The starting design was a 63-residue minibinder with three helices, modelled against a DUF192 domain-containing protein from Actinomycetota. All structures and binding effects described here are computed predictions, not experimental results.

Target: MGEQINSRPRRFRDQPRAEVWGRRVPVAQSRRARLLGLALLDRRIAGAGLLLPGCRSVHTFGMRFPLDLVFLDCNLRAVSLRRAVPPGRVAFERRAQAVLELPVGETTPHGGP

Starting design: PDDEDDDEEIDALIRAIAASPEARRTARAALERLRREIADEDEDDHQTGIVLLERLERYLRSQ

Here is the predicted structure of the unmutated complex.
Amino acid sequence: MGEQINSRPRRFRDQPRAEVWGRRVPVAQSRRARLLGLALLDRRIAGAGLLLPGCRSVHTFGMRFPLDLVFLDCNLRAVSLRRAVPPGRVAFERRAQAVLELPVGETTPHGGP
Amino acid sequence: PDDEDDDEEIDALIRAIAASPEARRTARAALERLRREIADEDEDDHQTGIVLLERLERYLRSQ
């Protein structure tokens, strides 16, 4: 299975998509999409992840599942990785130029298409 | 409502944070530390943590 192309959350419907680390993910460019991130989404509709460009800090408040947070430099290489960050946290990496949020449940046993 | 910061999804997020005493305390402490570390380095439009803190504070003042 590739992706749920037509059932994306409303906050990402007008946002571009990018291929990052072998994943096709929305790119949160609007203030609204950046503030909300994946908060309040059920894991099933959160998709493969989210890219936050021009971003060095993220929050996990309102999350319904843990996130892997990948802080990326301008070459899309990880400069920091925070695994399974629970809801209710803030993370910051001064060297970051972007953050890739990966739902941890996306890699769980339900990944079979 | 719409594509502004005043839509219902953002309001729901703020309410979810405000309803949890632990999330409230953790958010304030963490975001204030974060703001101190990056506040004067960049414009804060791209720093979601600072924006979240400001909205939470506004909400708490209004209740």

On the binder's first helix, E9 formed salt bridges with target R11 and R32, while I10, L13 and I17 lay against target L35, L36, A39 and F61. The second helix covered target F61 with A27, and the strand residues S57, V90 and F92 with A30, L31 and L34. On the third, E41 and D42 paired with target R56, and T48, V51 and L52 gathered around target L35. Each variant was compared with the working design, the best one up to that point.

## Variant 1: D5G/E41R

D5G/E41R scored level with the working design. Binder D5, in the opening loop, had only grazed target R32, and glycine made no lasting contact. Reversing the charge at binder position 41 removed a salt bridge to target R56, which suggests that this bridge contributed little.

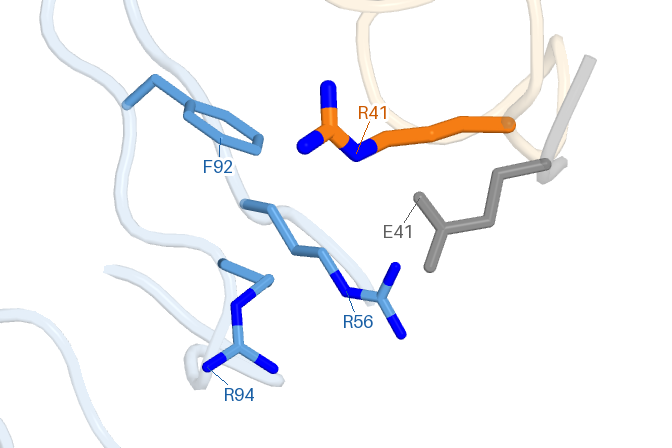
E41R near target R56, F92 and R94, with the old side chain in gray, the new one in orange and target residues in blue. Dashes in these pictures mark polar contacts in a single prediction; the text counts only contacts that most of the models share.

## Variant 2: A12V/L34Y/E41F

A12V/L34Y/E41F left the score about where it was. The larger valine on the first helix reached target L40, and binder F41 traded the R56 salt bridge for packing against target R94. Binder Y34 kept target F92 but lost S57 and V90. These gains and losses may have offset each other.

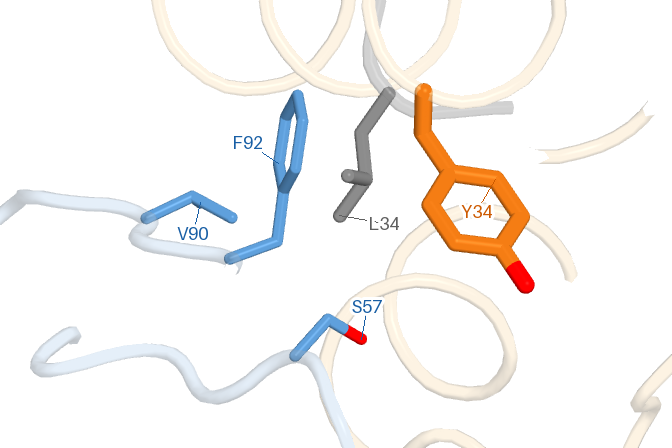
L34Y beside target S57, V90 and F92.

## Variant 3: D2S/L52F

D2S/L52F was inferior by the score. Neither residue at binder position 2 held a contact, making position 52 the likelier cause. Leucine there had touched target L35 and H59, whereas phenylalanine touched H59 and F61. The rigid ring may have fitted less well, despite a new hydrogen bond from binder Q47 to the backbone of target R56.

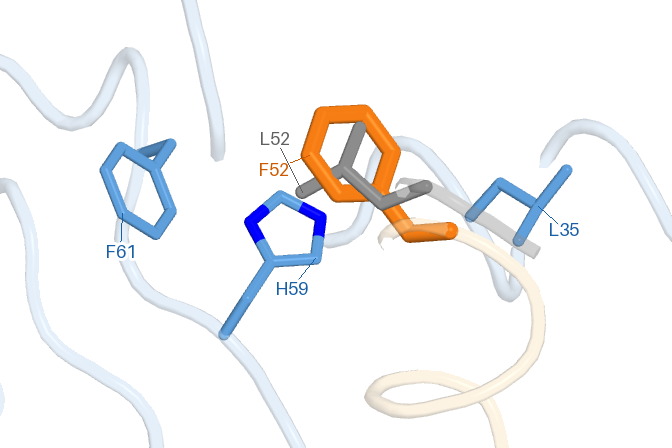
L52F among target L35, H59 and F61.

## Variant 4: I17A/A23I/L34Y

With I17A/A23I/L34Y, the score was essentially unchanged. Binder A17 still reached target F61, and I23 now leaned on the same ring, perhaps replacing the lost bulk. Binder Y34 gave up the leucine's packing and only brushed target S57, while binder Q47 gained hydrogen bonds to the backbone of target R56 and S57.

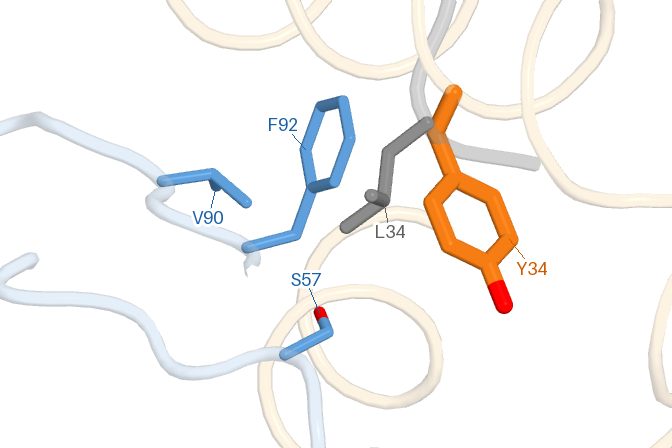
L34Y with target S57, V90 and F92.

## Variant 5: I17K/Q47T

I17K/Q47T scored far below the working design, and its placement on the target was too uncertain to assign contacts. Binder Q47 had scarcely touched the target, but I17 had rested on target F61. Since alanine had been tolerated there alongside other changes, putting a charge against that hydrophobic ring is a plausible cause.

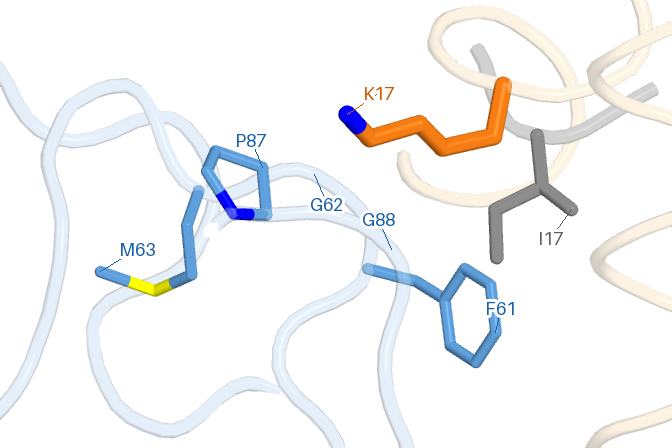
I17K, overlaid on the earlier design's pose, near target F61, G62 and M63.

## Variant 6: E4G/E41D

E4G/E41D scored neither clearly above nor below the working design. Binder position 4 lost only a glancing contact with target R32. The shorter acid at position 41 switched its salt bridge from target R56 to R94, again suggesting that the original pairing was dispensable.

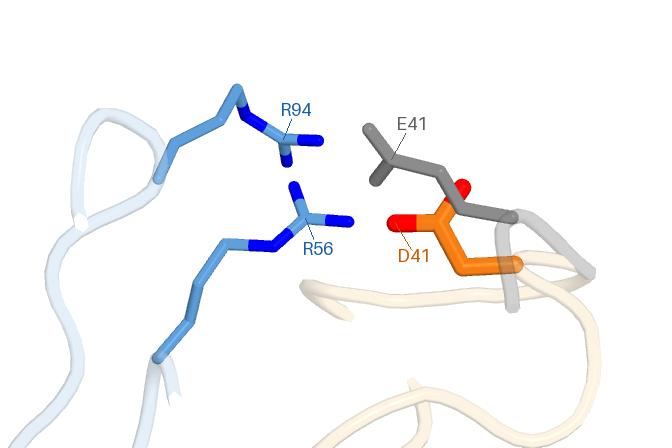
E41D with target R56 and R94.

## Variant 7: A23Y/T48Q

A23Y/T48Q was comparable to the working design by the score. Tyrosine on the second helix reached target G88, where alanine had only skimmed F61. On the third helix, glutamine loosened the packing that threonine had made with target R34 and L35, possibly cancelling any benefit.

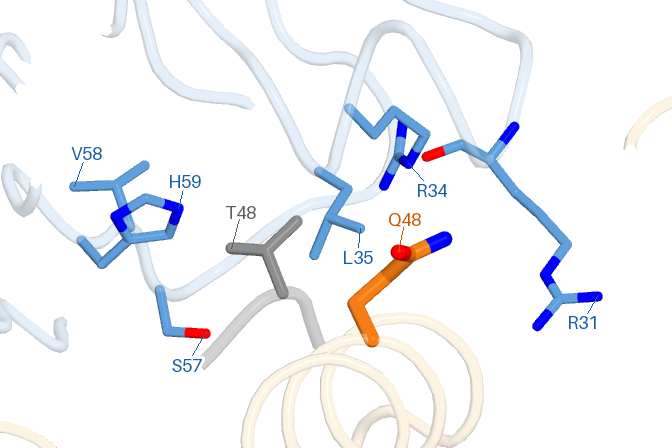
T48Q near target R34, L35 and H59.

## Variant 8: L13F/L31E

L13F/L31E scored below the working design and gave no reliable binding pose. Binder L13 had sat against the small target A39, where a ring might be crowded. Binder L31 had covered target V90, a poor partner for a carboxylate. Either change could have been responsible.

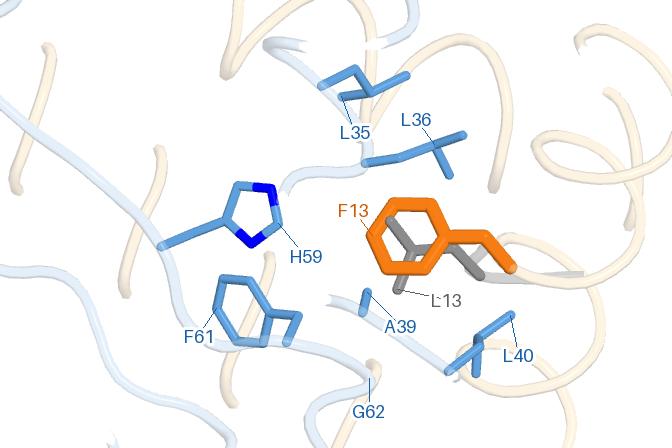
L13F near target L36, A39, L40 and F61.

## Variant 9: E9W/A16M/R55I

By the score, E9W/A16M/R55I was far inferior, and the complex could not be modelled with confidence. Binder A16 had lain at the fringe of target L40, and R55 had no stable partner. Tryptophan cannot reproduce the salt bridges from binder E9 to target R11 and R32, so their loss is the leading suspect, though it was not tested alone.

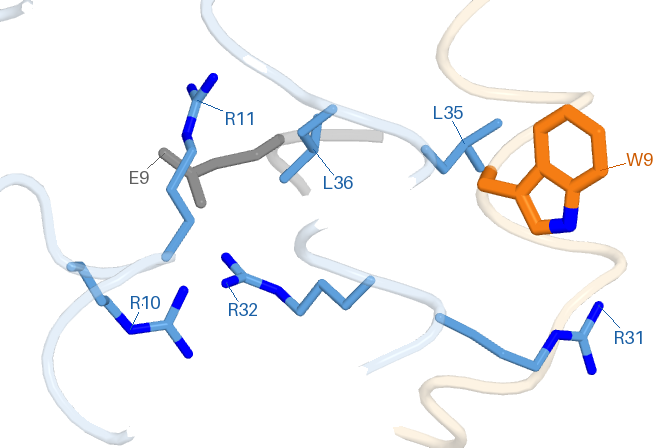
E9W, superimposed on the earlier design's pose, near target R11, R32 and L36.

## Variant 10: A23H/Q47L/G49L

A23H/Q47L/G49L scored far above the working design and replaced it. Binder H23 packed against both target F61 and G88, while L47 made no persistent contact. Binder L49 met target H59, which glycine had not reached; leucine also favors a helix much more than glycine does.

Elsewhere, binder L13 gained target F61, H46 settled against target R56, and D45 formed a backbone-to-backbone hydrogen bond with that arginine. Binder L34 lost target S57, and E41 lost its bridge to R56. Better seating of the third helix may explain the gain, but no single change can be credited.

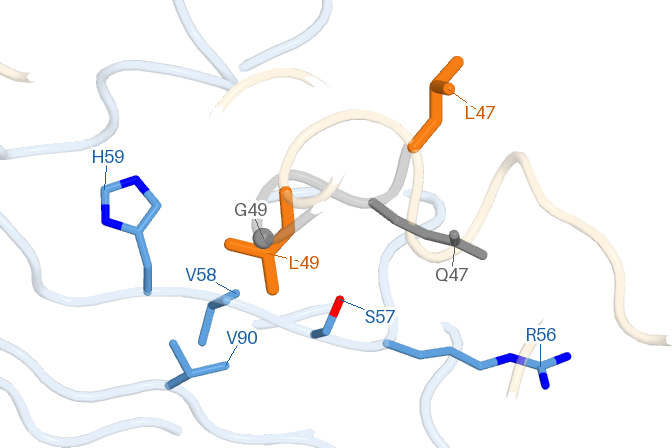
G49L and Q47L near target R56, S57 and H59.

## Variant 11: L13Y/I17E

L13Y/I17E fell far below the new working design in score, with no dependable pose. Both original binder residues had packed against target F61, and L13 also against A39. The result echoed the earlier ring at position 13 and charge at position 17, suggesting that this patch prefers aliphatic side chains.

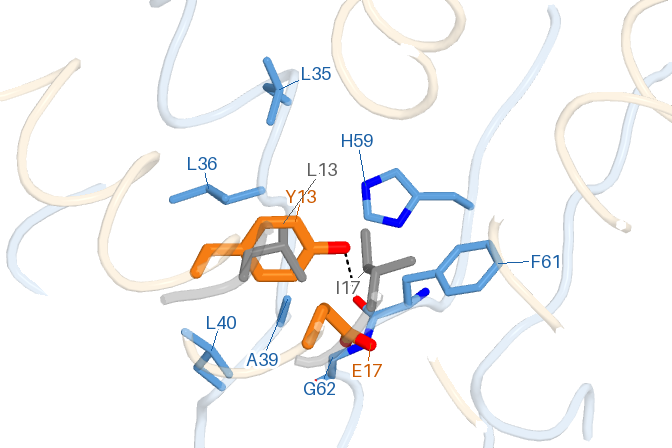
L13Y and I17E near target A39, L40 and F61.

## Variant 12: A27R/L49M/L52N

A27R/L49M/L52N was far inferior by the score, and its position on the target was unresolved. Arginine put a long, charged side chain where binder A27 had fitted against target F61. Binder L49 and L52 had both contacted target H59. Methionine is a mild substitute, so the arginine or the polar asparagine seems more likely to have been costly.

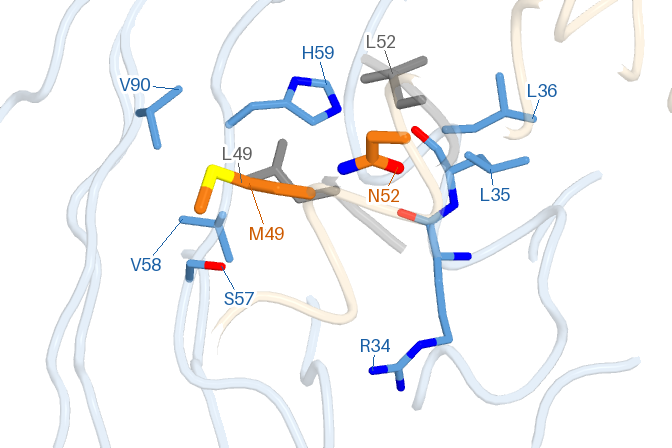
L49M and L52N near target L35, S57 and H59.

## Variant 13: L34E/E41R

L34E/E41R scored below the working design. Binder E34 exchanged packing on target F92 for a hydrogen bond to S57. Binder R41 lost the glutamate's salt bridge, by then with target R94, and lay against the like-charged R56. Binder D45 also lost its backbone bond and packing with R56, and H46 its hydrogen bond to target S57. E41R had been tolerated in variant 1, so the cost may have come from L34E or from disturbing these newer contacts.

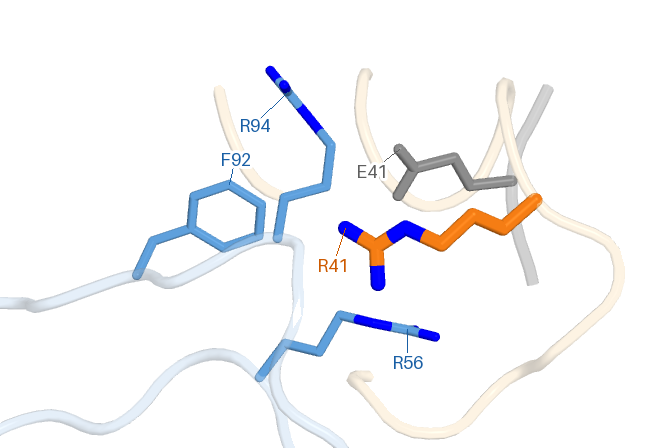
E41R with target R56, F92 and R94.

## Variant 14: D45A/H46Y

D45A/H46Y was superior by the score and became the working design. Binder A45 gave up a salt bridge to target R56 but kept the packing and the backbone hydrogen bond, which needs no particular side chain. Binder Y46 lost the histidine's hydrogen bond to target S57 but spread across R56, S57 and F92. Broader packing by the larger ring plausibly outweighed the polar losses, although alanine's preference for helices may also have helped.

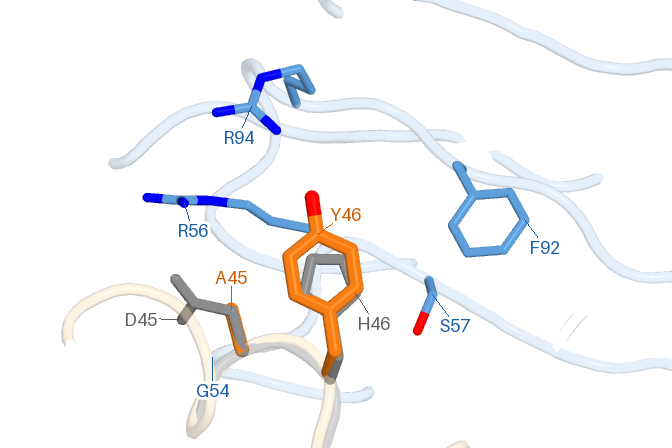
D45A and H46Y beside target R56, S57 and F92.

## Variant 15: D3E/V51T

D3E/V51T made no appreciable difference to the score, so the working design was kept. Binder position 3 stayed clear of the target. Threonine has nearly the shape of valine and preserved the contact from binder position 51 to target L35, apparently accommodating its hydroxyl group.

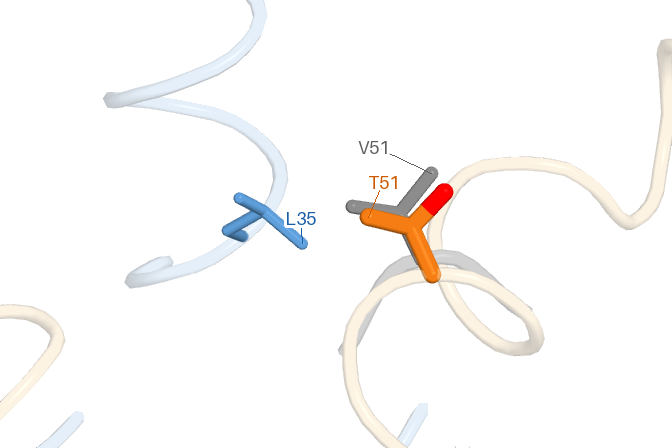
V51T next to target L35.

## Variant 16: E9D/Y46R

E9D/Y46R scored far below the working design. The shorter binder D9 kept target R32 and L36 but no longer bridged to R11. Binder R46 held none of the tyrosine's contacts, perhaps because target R56 repelled it. Binder L13 also lost target A39, and binder R33 and L34 lost target F92. Two separate patches were affected, and their shares of the cost cannot be separated.

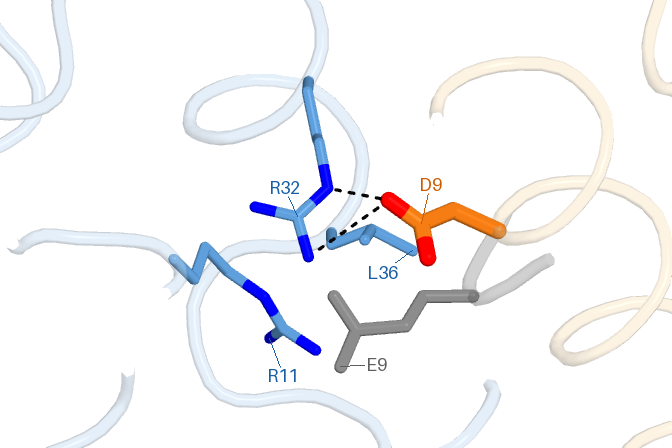
E9D with target R11, R32 and L36.

## The final design and its interface

The best design overall was variant 14, which carried A23H/D45A/H46Y/Q47L/G49L. It scored far above the starting design, and its interface was predicted with confidence.

Final design: PDDEDDDEEIDALIRAIAASPEHRRTARAALERLRREIADEDEDAYLTLIVLLERLERYLRSQ

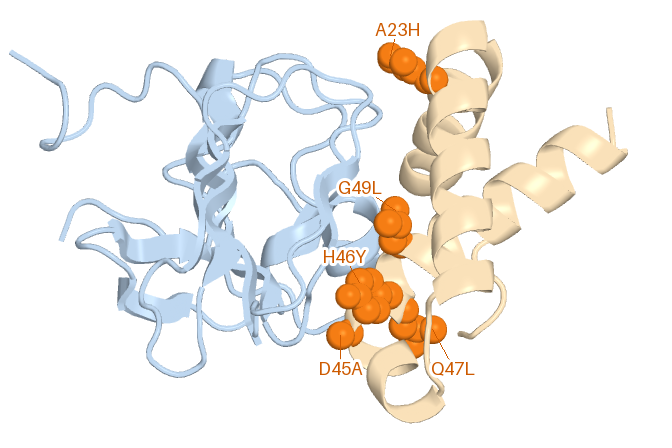
The whole final complex, with the target in pale blue, the binder in pale orange and side chains that differ from the start as orange spheres.

The predictions favored a largely nonpolar binding face with acids at its edges. Around target F61, that meant leucine at binder position 13, uncharged aliphatic residues at 17 and 27, and histidine at 23 reaching toward G88. Target H59 was best served by leucines at binder positions 49 and 52, and target L35 by I10, T48 and a valine or threonine at 51. Near target R56 and F92, the favored arrangement was a backbone hydrogen bond from binder A45, tyrosine at 46 and a hydrophobic residue at 34. Binder E9 was long enough to bridge target R11 and R32, and D42 paired with R56, while position 41 and the tested positions in the opening loop were more forgiving.

Because every variant combined changes, the warnings are inferences. The predictions argued against charges at binder positions 17, 27, 31 and 34, aromatic rings at 13 and 52, asparagine at 52, arginine at 46, and shortening or removing the acid at 9.